A binder at this site had to cover greasy and polar groups at once. The target, an immunoglobulin-like domain-containing protein from Clostridium, offered a patch made mostly of loops, where two adjacent tryptophans lay among valines, side-chain amides and exposed backbone. Burying such rings is generally favorable, but polar groups buried with them need partners to replace lost water. Every structure and binding outcome here was computed, not measured.

Target sequence: MSNVPEKEAPVISGVKDVNLNINDKFNPLDGVSASDKTDGDLTSKIKVTGTVDTSKAGTYKLTYEVSNSKGVKTTKTCTVTVGTPAQNDTYDPSKVYNGGDKVVYNGKQYLCKWWVQGQAPGTTDAWQAL

Starting antibody Fv: VH: DVQLQESGPSLVKPSQTLSLTCSVTGDSVSSGIWSWIRKFPGNRLEYMGFVDEGGIAHYNPSLKSRISITRDTSKNQYYLDLNSVTTEDTATYYCANYYLDYWGQGTLVTVSA VL: DIVLTQSPATLSVTPGNSVSLSCRASQSLLSVLHWYQQKSHESPRLLIKYASTLVSGIPSRFSGSGSGTDFTLSINSVETEDFGMYFCQQGLKFPLTFGGGTKLEIK

Folding the sequences together gives this model.
């Protein structure tokens, strides 16, 4: 039978994966808070590691960390995707695309304006650059 | 100027395969998308499917297990095969280009015992 | 599949009068709606593309309007050669679909 006392950890809320377009403004602390049963609000104590370059398409990792006064640490991670692919949104020349579909092609996002097959973004009026 | 013309039998028995040819002039079957459409008695139109520039076919899901669209680039033709036909497949069959601005004249196929 | 509902099913008109034909979509097409005419024993003929763009060679008495789910084909001063079937067709989403048609006939 274990009698080891359990230290309560702070809770970080609002950490989630984010999808951004190229050159979107991004603040990693927007919508993120921390609280602790003993210390109360720890939001101002959150440390974020990692950087997001919104001018370059890619996947970036952010790590959020906060410690309470008892030395207990909570860590959360998220992924920030710049050049935001929707599910299955890298252009695939074998697919039929419909109006409203979005793809990434050569680092840029495109909106499909009407049904199309086999004509790549940038080569036909069926695709609108975003 | 693009021209399309359907050819094939006008009468097919139930359970057989309906097979049609579209002959294309003024454009290459290897360039772009080429479609099959049918018009039932009572004026209902159905888009059946197409063959793409790479020769891969895409079908209306309502016909998926029964339809095949193929092409022969050396003859500048593409083809429709519709398996296991019933009297409900009686229709006028059209071939058409991607934009549906060029249509063949249509061929009536009657499915009857 | 996107359902297109055309109304009326039949439209009787005296030549010289103007008419409007309706096409309603089960979901937004934006403006990706096309209009066809089909006369007896002929193939469909494209009249209007993208809701409102008149196809080259089509008489200017034909016009199209609408967006989203509600589209109209208008014929100003119907001529005798205009009698026949009219179909709308959506090009937004595969598989392409057609309306049930409106028959334009002499009154």
């Amino acid at each position: 039978m274990s009698n080891v006392p359990e230290k309560e950890a702070p809770v970080i809320s609002g950490v989630k994966d984010v999808n951004l377009n190229i050159n979107d403004k991004f603040n990693p602390l927007d919508g993120v808070s921390a609280s602790d049963k003993t210390d109360g609000d720890l939001t101002s104590k959150i440390k974020v590691t990692g950087t997001v370059d919104t001018s370059k398409a890619g996947t970036y990792k952010l790590t959020y960390e906060v410690s309470n006064s008892k030395g207990v640490k909570t860590t959360k991670t998220c992924t920030v995707t710049v050049g935001t692919p929707a599910q299955n949104d890298t252009y695939d020349p074998s697919k039929v695309y419909n109006g409203g579909d979005k793809v990434v092609y050569n680092g840029k996002q495109y909106l499909c304006k009407w049904w199309v097959q086999g004509q790549a973004p940038g080569t036909t009026d069926a695709w609108q650059a975003l | 100027d693009v021209q399309l013309q359907e050819s094939g039998p006008s009468l097919v028995k139930p359970s057989q395969t309906l097979s049609l040819t579209c002959s294309v002039t003024g454009d290459s079957v290897s360039s772009g998308i080429w479609s099959w459409i049918r018009k039932f008695p009572g004026n209902r139109l159905e888009y059946m499917g197409f063959v793409d520039e790479g020769g891969i076919a895409h079908y209306n899901p309502s016909l998926k297990s029964r339809i095949s669209i193929t092409r022969d680039t050396s003859k500048n033709q593409y083809y429709l095969d519709l398996n296991s036909v019933t009297t409900e497949d009686t229709a006028t069959y059209y071939c058409a280009n991607y934009y549906l601005d060029y249509w063949g004249q249509g061929t009536l196929v009657t499915v009857s015992a | 599949d996107i359902v297109l509902t055309q109304s009326p099913a039949t439209l009787s008109v005296t030549p010289g009068n103007s008419v409007s034909l309706s096409c309603r979509a089960s979901q937004s097409l934006l403006s990706v709606l096309h209009w066809y005419q089909q006369k007896s024993h002929e193939s469909p003929r494209l009249l209007i593309k993208y809701a409102s763009t008149l196809v080259s060679g089509i008489p200017s008495r034909f016009s199209g309007s609408g967006s989203g789910t509600d589209f109209t084909l208008s014929i100003n001063s119907v001529e005798t050669e205009d009698f026949g079937m009219y179909f709308c067709q959506q090009g937004l989403k595969f598989p392409l679909t057609f309306g049930g048609g409106t028959k334009l006939e002499i009154k």

Numbering runs sequentially along each chain, with HC and LC marking the antibody's heavy and light chains and unprefixed residues belonging to the target. In the starting model, both chains surrounded Trp115, with the HC also covering Gln117 and the LC reaching Trp114, Asn98 and Gly99. Each round was compared with the baseline, the best design up to then.

Round 1 tried HC D52N in CDR-H2. Of the two designs, the variant was by far the better predicted binder, and it became the baseline. HC Asp52 had packed against Gln117 and hydrogen-bonded to it, and asparagine kept only the hydrogen bond. A neutral amide may have suited this uncharged partner because it costs less to strip of water than a carboxylate.

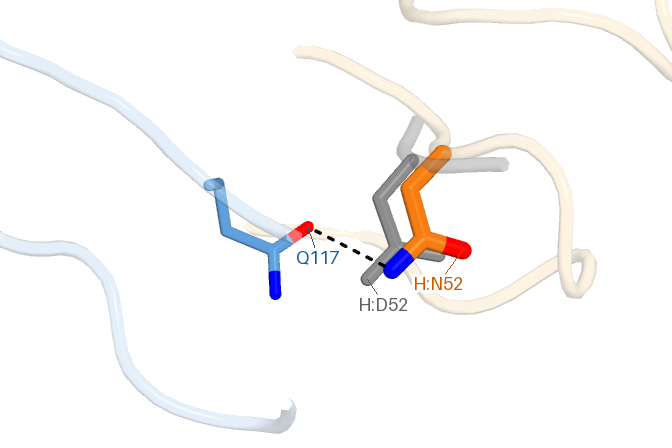
HC D52N beside Gln117, with the old side chain gray, the new one orange and target residues blue, as in all close-ups. Each close-up shows one of several predicted models, with close polar atoms joined by dashes; the text goes by what most predictions agree on, which may be fewer bonds.

In round 2, LC F94Y made predicted binding essentially no different, so the baseline stood. Both rings at this CDR-L3 position rested on Val96 and Trp115, and the backbone hydrogen bond to Asn98 persisted. The added hydroxyl found no target partner and was apparently tolerated.

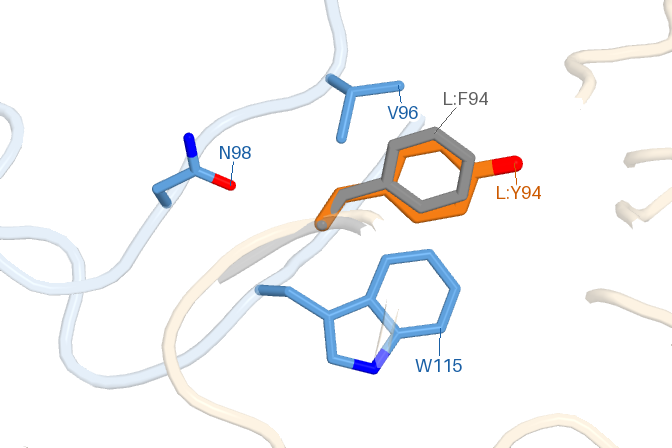
LC F94Y with Val96, Asn98 and Trp115.

For round 3, HC Y98L/LC K93W, the computed result was much weaker binding, and both swaps were dropped. HC Tyr98 in CDR-H3 had packed on Trp115 and hydrogen-bonded to its backbone, while LC Lys93 in CDR-L3 had lain against Asn98. The variant could not be placed reliably, leaving its contacts unknown. Leucine has no hydroxyl and tryptophan is much bulkier than lysine, but neither swap could be blamed individually.

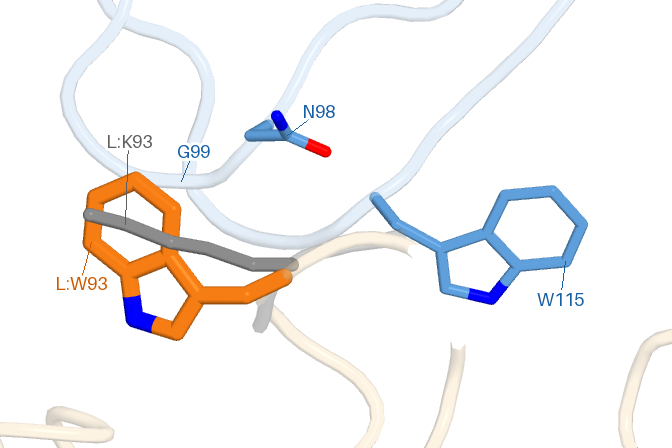
LC K93W near Asn98, Gly99 and Trp115, with the variant laid onto the earlier design's pose.

Round 4 set HC F50Y/H58S, both in CDR-H2, against the baseline, which remained the better predicted binder by a wide margin. HC Tyr50 kept the phenylalanine's contacts with Val96, Trp115 and Gln117 and added a hydrogen bond to Gln117. HC His58 had covered Val96 and Gln117, whereas serine only grazed Val96. The lost cover may have outweighed the new bond, though the swaps were not tested apart.

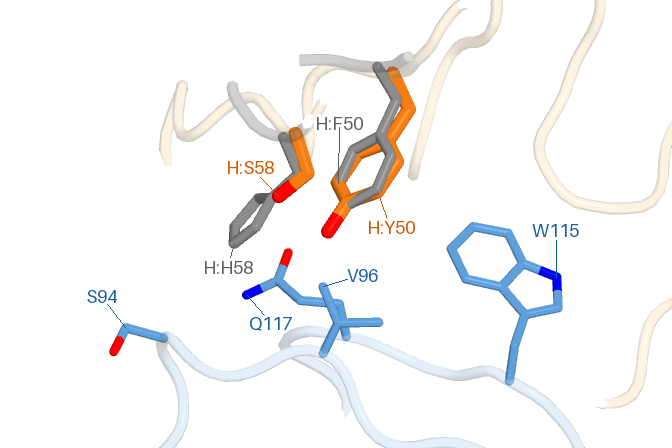
HC F50Y/H58S with Ser94, Val96, Trp115 and Gln117.

In round 5, HC I33H in CDR-H1 weakened predicted binding and was not kept. Isoleucine had packed against Trp115 and Gln117, and histidine traded this for a hydrogen bond to the Gln117 backbone. HC Phe50 also lost touch with Val96, and HC Tyr98 lost its bond to the Trp115 backbone. The polar ring seemed a poor substitute for a hydrocarbon beside the indole.

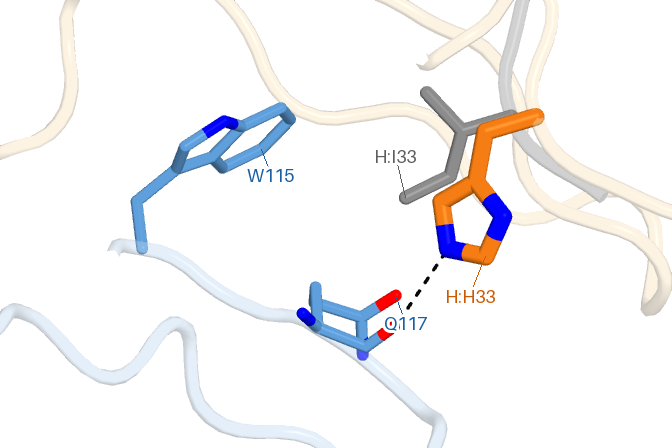
HC I33H with Trp115 and Gln117.

Round 6, LC K93F, gave far weaker computed binding and left the baseline in place. Phenylalanine lay against Asn98 just as lysine had, so the contacts did not explain the drop. A rigid aromatic may suit this polar spot less than a flexible, charged chain, which would also fit the loss with tryptophan in round 3.

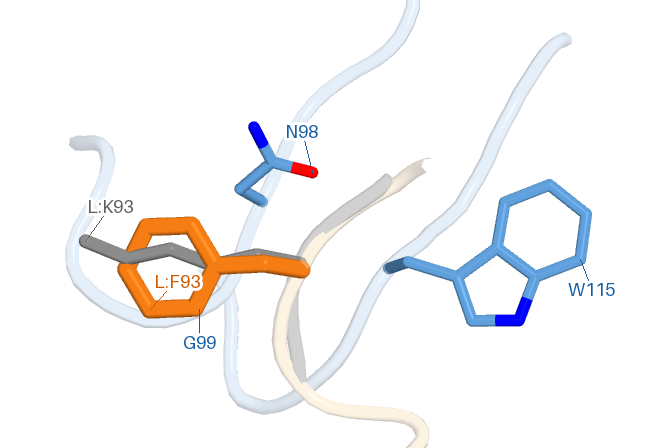
LC K93F with Asn98, Gly99 and Trp115.

Round 7 tried LC L96N in CDR-L3. Of the two, the variant was expected to bind better, and it became the baseline. Leucine had only packed against Trp115, while asparagine both packed and hydrogen-bonded to it. An amide can partner the indole NH at about the size of leucine, which plausibly explained the gain. It came even though HC Ile33 lost contact with Gln117 and HC Phe50 with Val96.

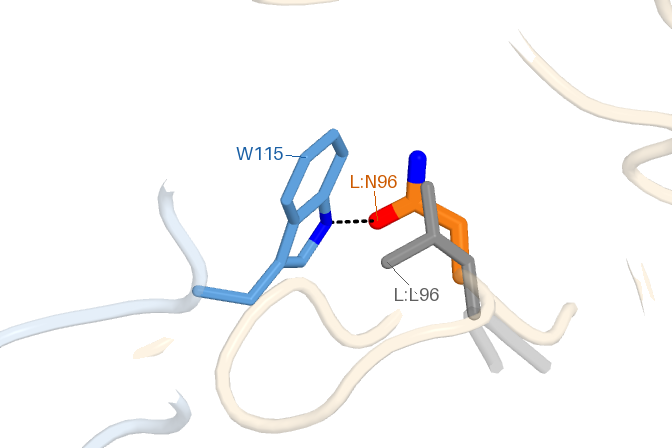
LC L96N with Trp115.

In round 8, HC Y98M made modelled binding weaker and was discarded. Methionine still packed on Trp115 and also reached Val116, while HC Ile33 picked up Gln119. However, the tyrosine's hydrogen bond to the Trp115 backbone was gone. Extra packing apparently could not replace the ring and its hydroxyl, both also missing from the leucine of round 3.

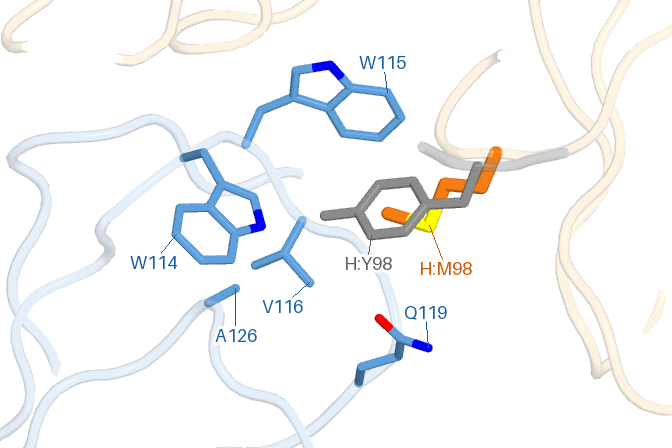
HC Y98M with Trp114, Trp115, Val116, Gln119 and Ala126.

Computed binding was weaker for round 9, HC I33S, so isoleucine stayed. It had been resting on Trp115, whereas the small serine made no consistent contact with the target. Together with the histidine result, this suggested that the position served as a nonpolar wall for the indole.

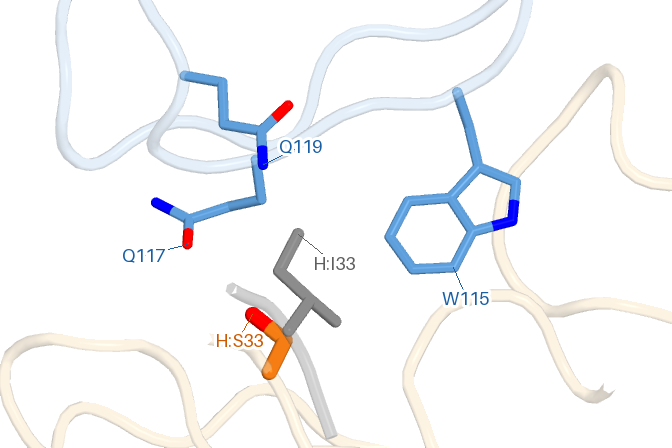
HC I33S with Trp115, Gln117 and Gln119.

Round 10 combined HC H58F/LC L92Y. The variant beat the baseline in predicted binding, and both swaps were carried forward. HC Phe58 kept the packing on Val96 and Gln117 but gave up a hydrogen bond that histidine had by then made to the Ser94 backbone. In CDR-L3, LC Tyr92 preserved the leucine's packing on Gly99 and its main-chain hydrogen bonds with Gly99 and Trp115. It also packed on Lys113 and hydrogen-bonded to the Gly100 backbone. Tyrosine's reach and phenylalanine's nonpolar face could each have helped, and their shares were not separated.

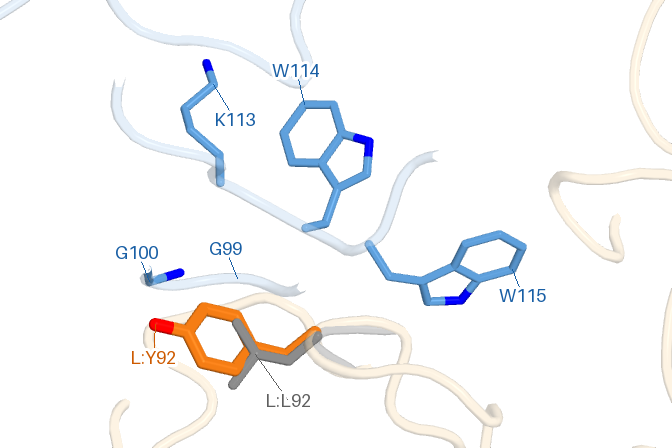
LC L92Y with Gly99, Gly100, Lys113, Trp114 and Trp115.

In round 11, LC Y92R/F94P made predicted binding much weaker, and neither swap was kept. The old residues had spanned Val96, Asn98, Gly99, Gly100, Lys113 and Trp115, but no trustworthy model of the new complex emerged. Arginine could have put positive charge near Lys113. Proline removed an aromatic ring and the backbone NH, potentially breaking the bond to Asn98. Either or both might have been responsible.

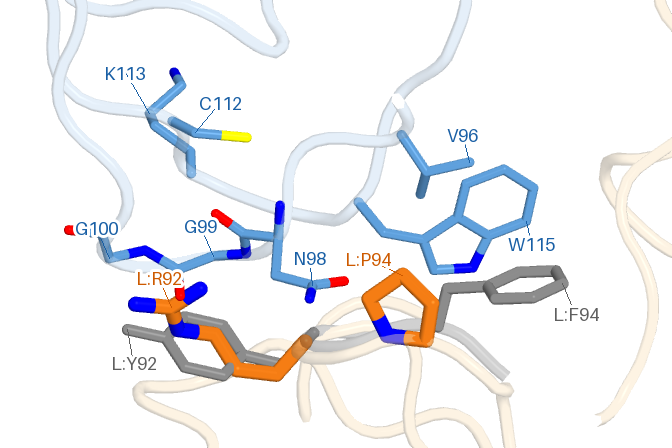
LC Y92R/F94P near Val96, Asn98, Gly99, Gly100, Lys113 and Trp115, with the variant laid onto the earlier design's pose.

Round 12, HC I56R in CDR-H2, left computed binding about unaltered and was not adopted. Isoleucine had made no lasting target contact, while arginine reached the Ser94 backbone with a hydrogen bond. At the rim of the site, such a bond probably gained little over bonding to water.

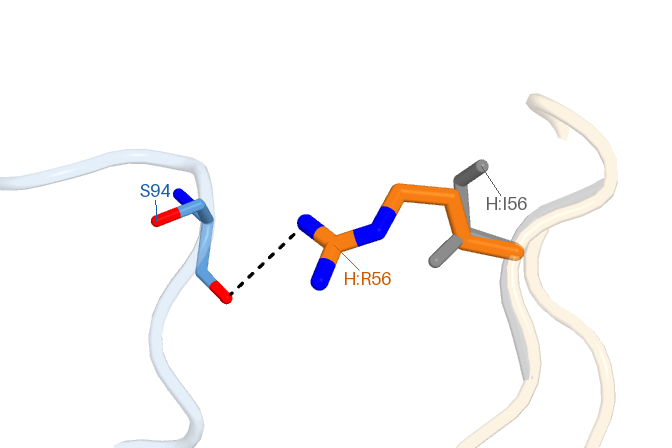
HC I56R with Ser94.

Round 13 compared LC Y50I, in CDR-L2, with the baseline. Neither was clearly the better predicted binder, so tyrosine stayed. Both side chains packed on Trp114, suggesting that nonpolar contact sufficed there without an aromatic ring.

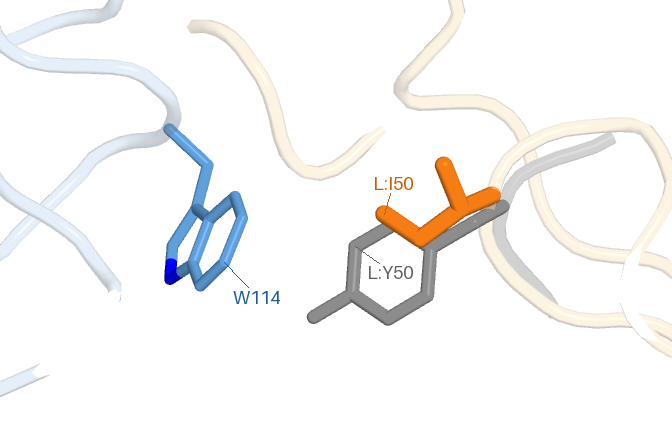
LC Y50I with Trp114.

In round 14, LC F94W greatly weakened predicted binding and was set aside. Tryptophan retained the contacts with Val96 and Trp115 and the backbone bond to Asn98, but nearby LC Tyr92 lost its hydrogen bond to Gly100. Since tyrosine had been tolerated at LC 94, the wider double ring may have nudged the loop out of position.

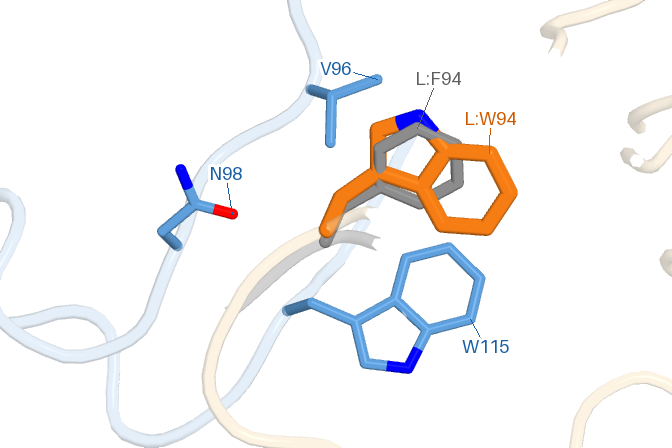
LC F94W with Val96, Asn98 and Trp115.

The best design overall carried HC D52N/H58F and LC L92Y/L96N. It was predicted to bind far better than the start, with a confidently modelled interface.

Final sequence: VH: DVQLQESGPSLVKPSQTLSLTCSVTGDSVSSGIWSWIRKFPGNRLEYMGFVNEGGIAFYNPSLKSRISITRDTSKNQYYLDLNSVTTEDTATYYCANYYLDYWGQGTLVTVSA VL: DIVLTQSPATLSVTPGNSVSLSCRASQSLLSVLHWYQQKSHESPRLLIKYASTLVSGIPSRFSGSGSGTDFTLSINSVETEDFGMYFCQQGYKFPNTFGGGTKLEIK

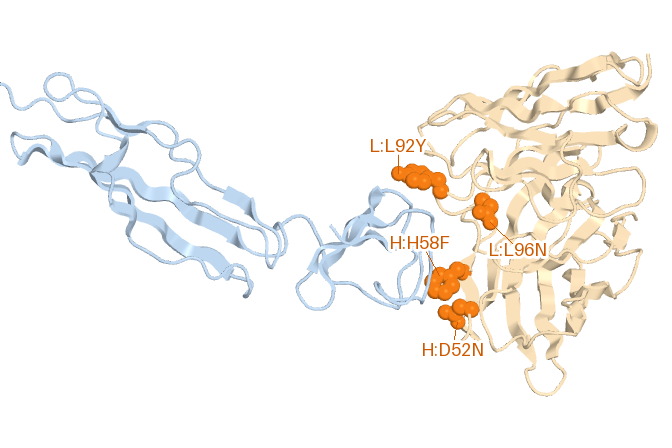
The whole final complex, with the target pale blue, the binder pale orange and side chains that differ from the start as orange spheres.

Above all, the predictions favored enclosing Trp115 while satisfying its polar groups. That meant nonpolar packing from HC Ile33 and HC Phe50, a tyrosine at HC 98 to bond to its backbone, a small amide at LC 96, and main-chain bonds from LC Gly91 and LC Tyr92. They preferred a neutral amide at HC 52 facing Gln117, and a single aromatic ring at LC 94 over Val96. Phenylalanine at HC 58 and tyrosine at LC 92 were favored as a pair, and lysine was preferred at LC 93 beside Asn98. Trp114 was covered by LC Val32 and by either tyrosine or isoleucine at LC 50, while HC 56 appeared to matter little.

The predictions argued against polar replacements at HC 33, loss of the HC 98 tyrosine, aromatics at LC 93, tryptophan at LC 94, and the pairs HC F50Y/H58S and LC Y92R/F94P. An added hydrogen bond accompanied a predicted gain only when the swapped side chains also kept their packing on the target.